# Substitutions in a minibinder against an HPt domain-containing protein

How does a binder settle onto a surface that mixes grease with charge? This site on an HPt domain-containing protein is mostly helical, with leucines and phenylalanines lying among many acidic side chains and a few basic ones. Covering nonpolar surface is generally favorable, but taking water away from a charged group is costly unless a partner replaces it.

The target sequence: MEQHYKLIRVRELADNDEEFVATLVGAFLEEVPEDAERLKKAVADKNYFEAYQAAHKMKPTIDLFELGVLDILIEVQDWGKFEKKEMDITNQLHTVLTAVENTVNEMKLDFNL

The starting minibinder, 84 residues long: EDAIEEIIELLRSGGNRPPSFIAFRFLQFLYELKKKNKKFKNDEKVKEIIEEIREAIKEFVKEKSKEIFEAIIELFRELKEELQ

Here is the predicted structure of the unmutated complex.
């Protein structure tokens, strides 16, 4: 059930073509967990450029599937983009990673994967 | 409008970006256009172009083709002309 993500926008854009919706969910599952791991590692290593790139890549999917953490993801992105050395981004990162993990698990259940 | 051209230029500059990122960016842009423009509901030519864009994006996610990417760009340009 869509507790951690929503398909409303995706279905509207796909004109309720369920094959297309499933293809987009598959793309999420294939790419977003890798992006989240890249982001996690980049923050841990204080690799600001890598954190920026990973967060930036994640934005369209986080937005379209409405995970509810786009503003927080942007904070992590800006931490990397502007090299905010004095900012502790740990809570924001955890929130984004948790949202991604919960969404992945729910998508797998919803689509019998 | 100017937003359409910015998206096209950003996507072209990305070059070898992963197809899923590009496809989601196209869909995000399409959603914003739908929200701002009533022709999405009332104009048959606009509806036809949107259907073509949607099918091309679906194929782009599956195929990772530069040729499909370019077709999507041209379809967005055609859409821009119809929305003026």
């Amino acid at each position: 059930m869509e507790q951690h993500y929503k398909l409303i926008r995706v279905r509207e854009l796909a004109d309720n073509d369920e094959e297309f919706v499933a293809t987009l969910v598959g793309a999420f599952l294939e790419e977003v967990p890798e992006d989240a791991e890249r982001l996690k590692k980049a923050v841990a290593d204080k690799n600001y450029f890598e954190a920026y790139q990973a967060a930036h890549k994640m934005k369209p999917t986080i937005d379209l599937f409405e995970l509810g953490v786009l503003d927080i993801l942007i904070e992590v992105q800006d931490w990397g983009k502007f090299e905010k050395k004095e900012m502790d981004i740990t809570n924001q990162l955890h929130t984004v990673l948790t949202a991604v993990e919960n969404t992945v698990n729910e998508m797998k259940l919803d689509f019998n994967l | 409008e100017d937003a359409i051209e910015e998206i096209i230029e950003l996507l072209r500059s990305g070059g070898n970006r992963p197809p899923s990122f590009i496809a989601f960016r196209f869909l995000q842009f399409l959603y914003e256009l739908k929200k701002k423009n009533k022709k999405f509901k009332n104009d048959e030519k606009v509806k036809e172009i949107i259907e073509e864009i949607r099918e091309a994006i679906k194929e782009f996610v599956k195929e990772k083709s530069k040729e499909i990417f370019e077709a999507i760009i041209e379809l967005f340009r055609e859409l821009k002309e119809e929305l003026q």

All structures and binding outcomes here are computed predictions, not measurements. Each mutant is made from the current lead, initially the starting design, and compared with it. Residues belong to the binder unless identified as the target's.

## L27->N, Q28->R, R54->K

Say whether these substitutions raise predicted binding.

Result: They don't; they lower it sharply. In the lead, L27 on helix 2 rests against target L13 and L24, and Q28 hydrogen-bonds to target D63. R54 on helix 4 lies against target A14, D15 and F20. The mutant cannot be placed reliably, so its contacts are unknown. Polar asparagine facing two leucines is one plausible cost.

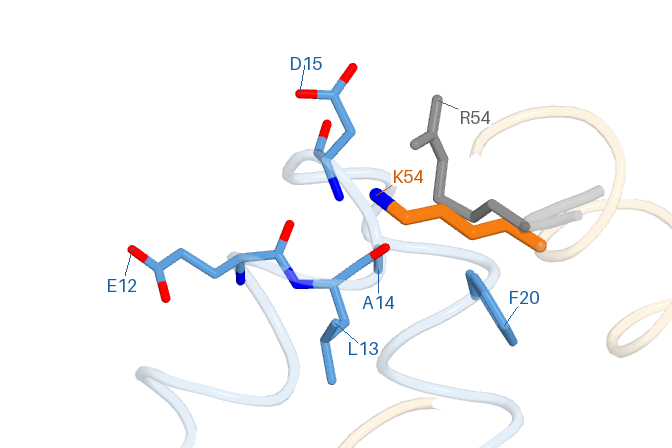
R54->K laid onto the earlier pose near target E12, L13, A14, D15 and F20, with the old side chain gray, the new one orange and target residues blue. Dashes in these pictures mark polar contacts in a single prediction; a bond that most other predictions lack is treated as absent in the text.

## K34->R, K58->L

Should I prioritize this pair when choosing which binders to make?

Result: No, deprioritize it; predicted binding falls. K34 only grazes target E12, whereas K58 on helix 4 forms salt bridges with target D17 and E19. The mutant's pose is uncertain, but leucine cannot pair with either acid, making K58->L the likelier cause.

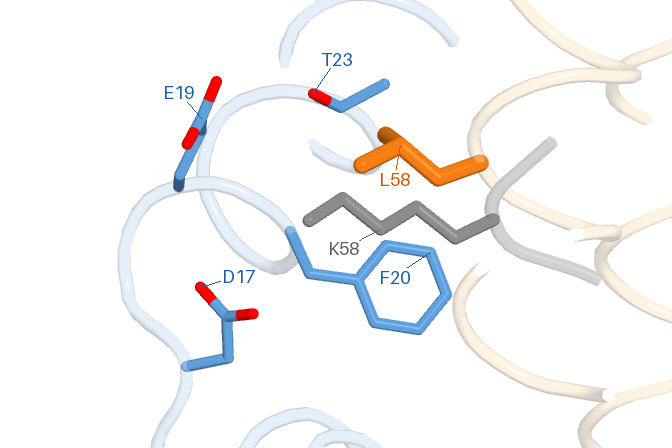
K58->L beside target D17, E19, F20 and T23.

## Q28->V, Y31->I, R54->M, K58->W

How would these substitutions change the interaction with the target?

Result: They would be expected to weaken it greatly. They replace Q28 at target D63, Y31 at target R9 and L13, and two positive side chains near the target's acidic loop. No dependable pose emerges. Losing those charges may matter, although no substitution is tested alone.

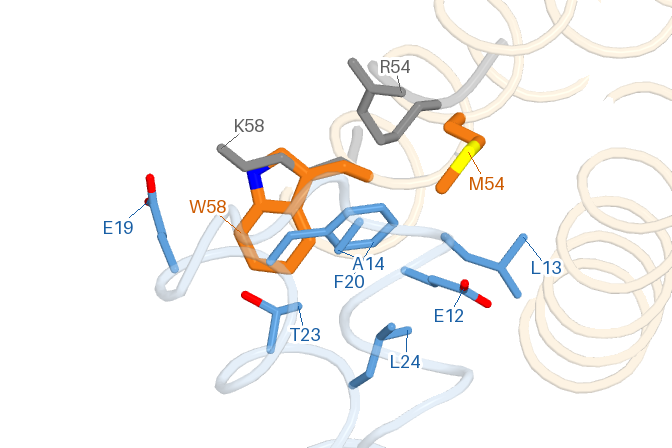
K58->W and R54->M laid onto the earlier pose, near target L13, A14, E19 and F20.

## F21->R, Q28->V

Does this mutant represent an improvement in predicted binding?

Result: Yes, a large one, and it becomes the current lead. F21 on helix 2 lies against target K57 and P60; R21 instead forms salt bridges with target E31 and E34. V28 gives up the hydrogen bond to target D63 but still touches target P60. The pose shifts, and F24 trades target L64 for target F28 and E31. Charge pairing is an attractive explanation, though valine may also help the binder resettle.

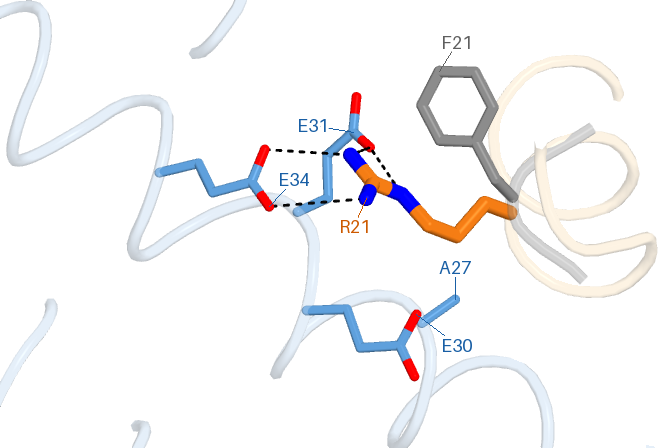
F21->R, with the old binder laid onto the new pose, near target A27, E30, E31 and E34.

## R25->L, L27->F, V61->I, A71->R

If I introduce these substitutions, does predicted binding go down?

Result: No, it goes up, and all four carry forward. F27 keeps leucine's contacts with target L13 and L24 and also reaches target V10, A14, F20 and L64. I61 on helix 4 settles against target F20 and T23, which valine only brushes. L25 loses a salt bridge to target E31 but removes a positive charge beside target K57. Position 71 stays out of contact. Fuller nonpolar packing probably contributes to the gain.

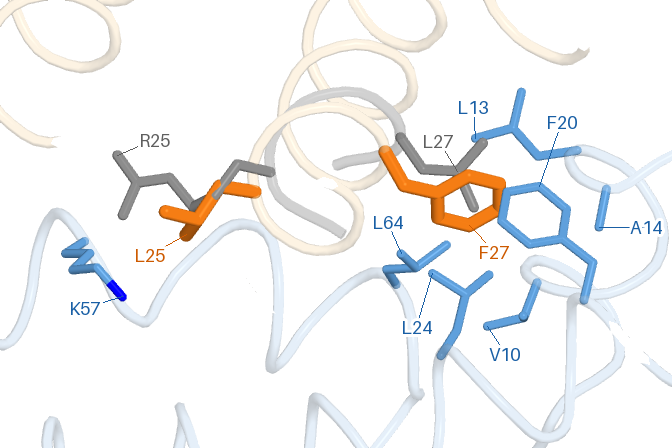
L27->F and R25->L among target V10, L13, F20, L24, K57 and L64.

## S13->A, K45->R, F69->L

Relative to the current lead, would these substitutions be expected to raise or lower binding?

Result: Neither; they would likely leave it unchanged, and the lead stays. These positions, on helices 1, 4 and 5, make no lasting contact with the target before or after.

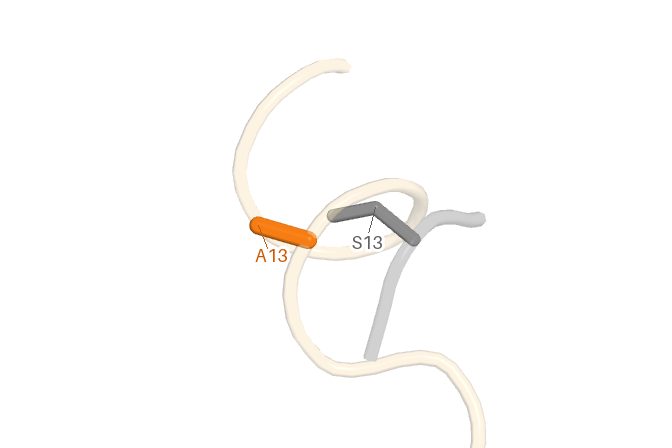
S13->A, with no target residue close enough to draw.

## F27->K, R54->V

Say whether this pair raises predicted binding.

Result: It doesn't; it lowers it steeply. Lysine brings a charge to the nonpolar patch that F27 fills, and valine cannot reproduce the hydrogen bond from R54 to the backbone of target L13. Either could be responsible, and the mutant has no trustworthy pose to examine.

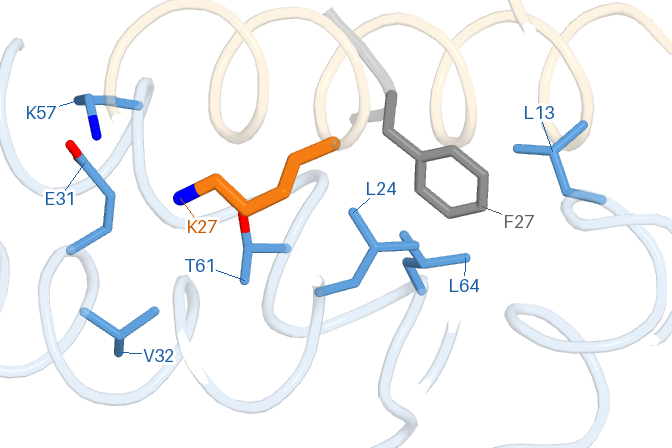
F27->K laid onto the earlier pose, with target L13, L24, T61 and L64.

## R17->K, P18->N, P19->T, K66->E

Should I prioritize this mutant?

Result: No particular reason; predicted binding is about the same, and the lead stays. N18, in the loop before helix 2, gains a hydrogen bond to target E30, while the other positions remain off the interface. Such a bond may do little more than replace one with water.

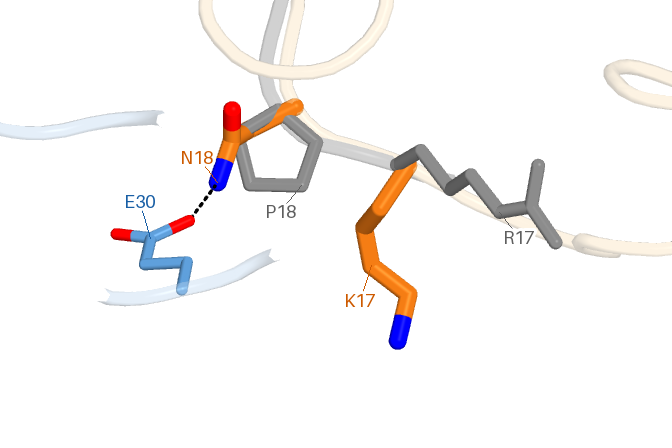
R17->K and P18->N, with target E30.

## R21->A, E32->K, I61->V

How would these substitutions change the interaction?

Result: They are predicted to weaken it severely. A21 still touches target E31 but cannot form salt bridges with it or with target E34. V61 loses target F20, and position 32 touches target P60 with either charge. An earlier lead accommodates V61, so suspicion falls mainly on the lost arginine, although the charge reversal could contribute.

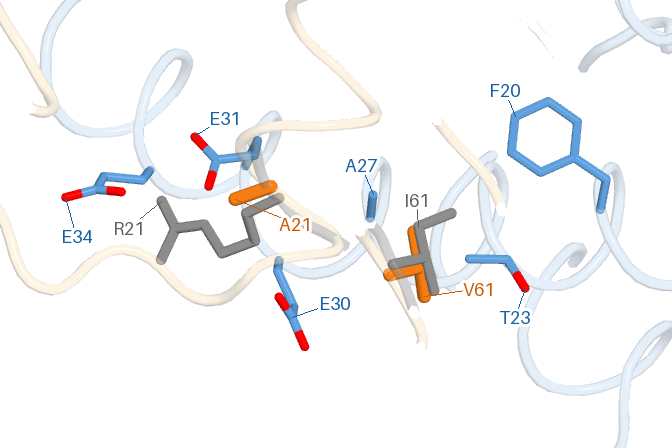
R21->A and I61->V, with target F20, T23, E30, E31 and E34.

## A3->K, L10->R, I68->H

Does this mutant represent an improvement in predicted binding?

Result: Yes, and it becomes the current lead. The contacts do not explain why: R10 on helix 1 only skims target K57, and neither K3 nor H68 engages the target. Added positive charge might suit this acidic surface from a distance.

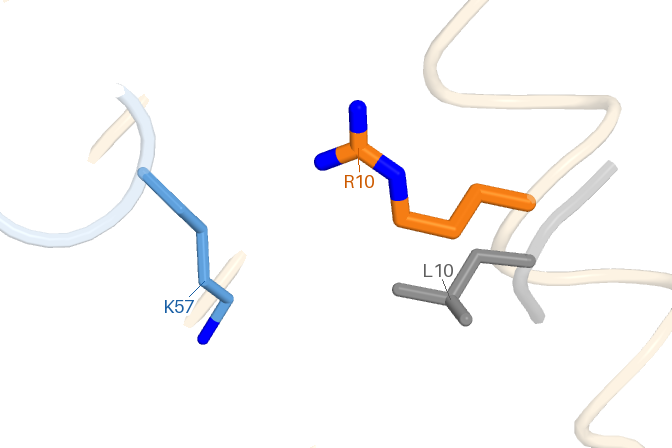
L10->R near target K57.

## F24->L, F27->Y, K58->R

If I introduce these substitutions, does predicted binding go down?

Result: Yes, it drops a long way. The smaller L24 on helix 2 loses phenylalanine's contacts with target L24, F28 and F65. Y27 hydrogen-bonds to the backbone of target V10 but loses target A14. R58 keeps the salt bridge to target D17, while R21 loses its bridge to target E34. Poorer filling of the nonpolar surface, with a hydroxyl added to it, plausibly outweighs the new hydrogen bonding.

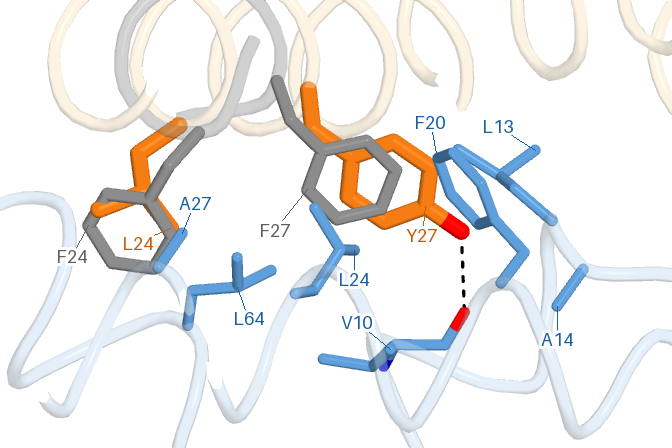
F27->Y and F24->L among target V10, L13, F20, L24, A27 and L64.

## D43->N, I57->L, K80->E

Relative to the current lead, would these substitutions be expected to raise or lower binding?

Result: Raise it, most likely, and all three carry forward. Position 57 on helix 4 meets target F20 with either side chain, and positions 43 and 80 lie off the interface. Leucine may fit the ring or the helix better, but the contacts reveal no cause.

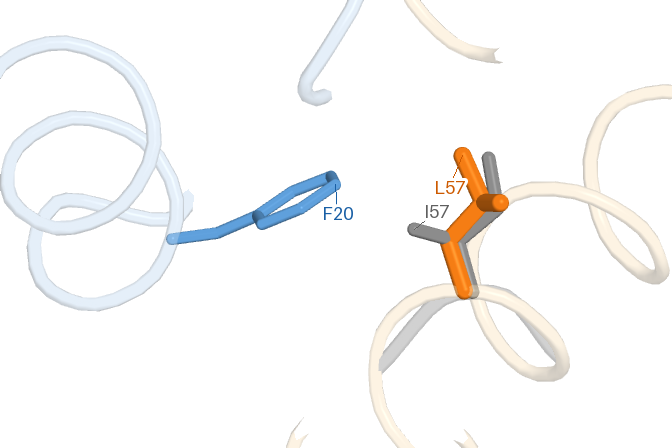
I57->L beside target F20.

## E9->A, S13->A, V46->G

Say whether these substitutions raise predicted binding.

Result: They don't; it is flat, and the lead stays. None of these helical positions holds a contact with the target. Elsewhere, K35 stops resting against target D63, at no evident cost.

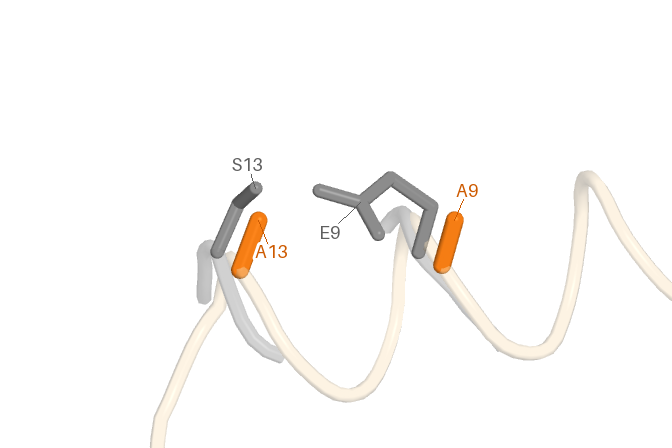
E9->A and S13->A, with no target residue near enough to show.

## E1->S, R17->K, K34->L

Should I prioritize these substitutions when choosing what to make?

Result: No particular reason; modelled binding holds level, so they are not kept. Position 1 makes no contact, and K17 preserves arginine's salt bridge to target E31. L34 gives up a bridge to target E12 and merely brushes target L13, suggesting that this bridge is dispensable.

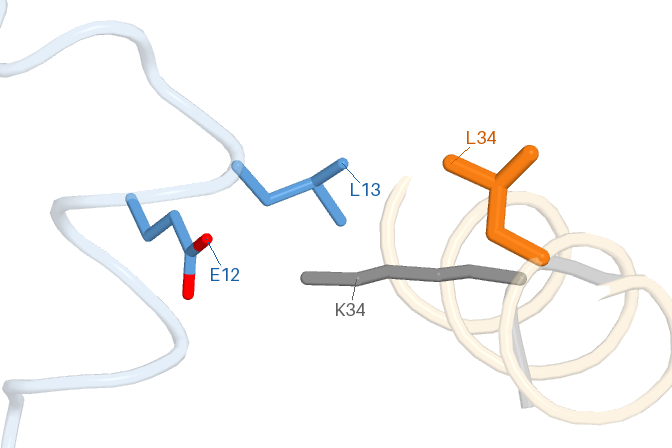
K34->L near target E12 and L13.

## D2->F, F27->W, K58->Y

How would these substitutions change the interaction?

Result: They would be expected to weaken it greatly. In the lead, D2 hydrogen-bonds to target H56, F27 fills the nonpolar patch, and K58 pairs with target D17. The mutant finds no convincing placement. Tryptophan may be too bulky, and tyrosine lacks lysine's charge.

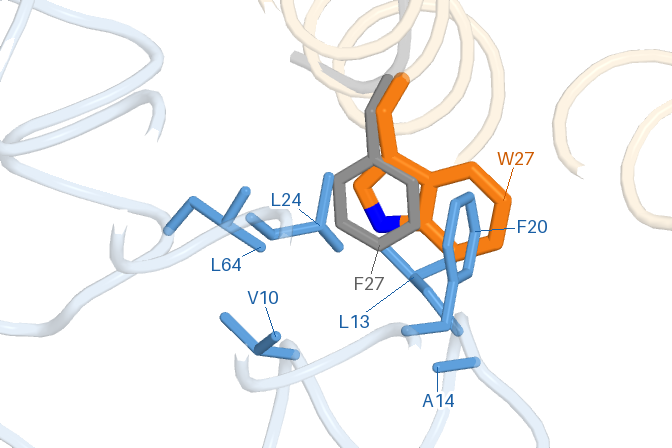
F27->W among target V10, L13, A14, F20, L24 and L64.

## E1->M, L25->E, F27->Y, K34->P

Does this mutant represent an improvement in predicted binding?

Result: No, a large regression. E25 puts a negative charge beside target E31. Y27 hydrogen-bonds to the backbone of target V10 and A14 but no longer packs against that alanine. P34 loses the bridge to target E12, and M1 makes no contact. Since the K34->L mutant tolerates losing that bridge, any harm from proline more likely comes from distorting helix 2.

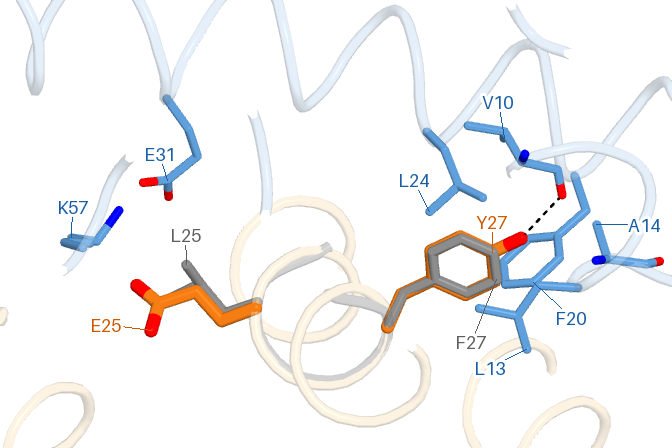
F27->Y and L25->E, with target V10, L13, A14, E31 and K57.

## D2->A, F27->M, Y31->H, K35->E

If I introduce these substitutions, does predicted binding go down?

Result: No, it holds steady, and the lead stays. Flexible, nonpolar M27 still covers target L13, F20 and L24, and H31 retains a hydrogen bond to target D63. That may be enough, even though A2 loses target H56 and E35 replaces a salt bridge to target D63 with a like charge.

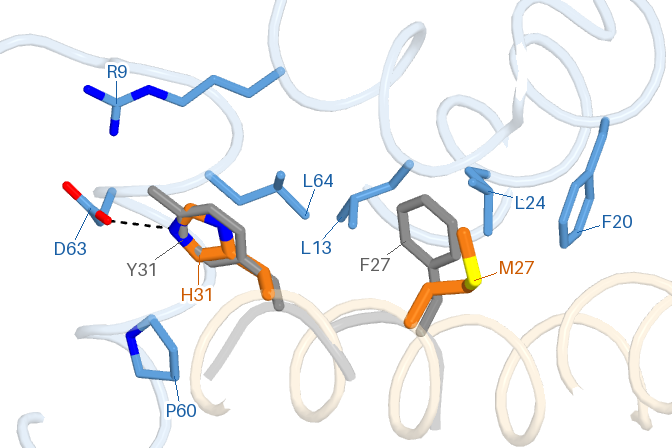
F27->M and Y31->H, with target R9, L13, F20, L24, D63 and L64.

## D2->Q, L25->N, E32->M

Relative to the current lead, would these substitutions be expected to raise or lower binding?

Result: Neither; it would likely stay the same, so they are not kept. Q2 loses the hydrogen bond to target H56, and M32 touches target P60 as glutamate does. N25 exchanges leucine's packing for hydrogen bonds to target E31 and K57, suggesting that a neutral polar side chain is acceptable between those charges.

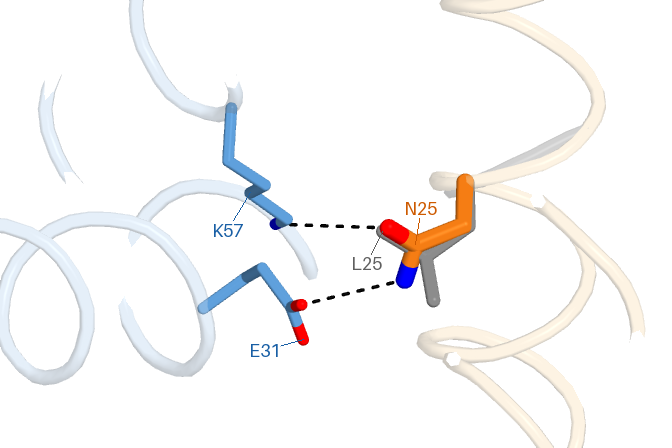
L25->N near target E31 and K57.

## What this target wants from a binder

The best design is the lead established by D43->N, I57->L and K80->E, and it is predicted to bind far better than the start. It also carries A3->K, L10->R, F21->R, R25->L, L27->F, Q28->V, V61->I, I68->H and A71->R.

Its sequence: EDKIEEIIERLRSGGNRPPSRIAFLFFVFLYELKKKNKKFKNNEKVKEIIEEIREALKEFIKEKSKEHFERIIELFRELEEELQ

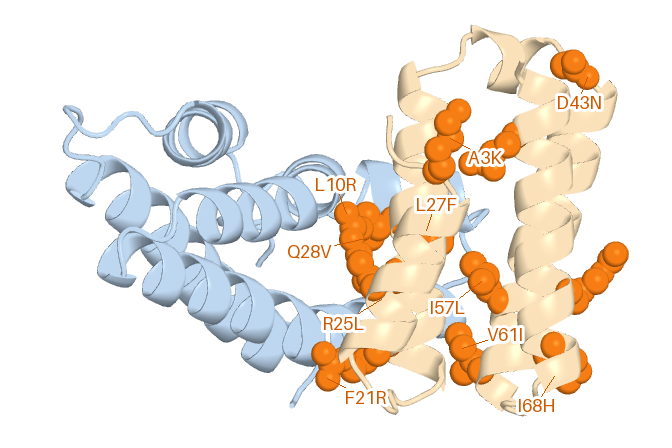
The final complex, with the target pale blue, the binder pale orange and side chains that differ from the start as orange spheres.

Because every mutant combines substitutions, preferences at single positions are inferences. The predictions favor a nonpolar center on helix 2, with F24 against target L24, F28 and F65, and F27 against target L13, F20 and their neighbors. Methionine appears acceptable at 27. On helix 4, aliphatic L57 and I61 cover target F20.

Around that center, they favor long, positive side chains: R21 at target E31 and E34, R54 at target D15 and the backbone of target L13, and K58 at target D17. Tyrosine or histidine at 31 can hydrogen-bond to target D63. The contacts of D2, K34 and K35 appear optional.

The predictions argue against shrinking F24, placing asparagine, lysine, tyrosine or tryptophan at 27, and replacing R21, R54 or K58. An acid at 25 and a proline at 34 are also best avoided.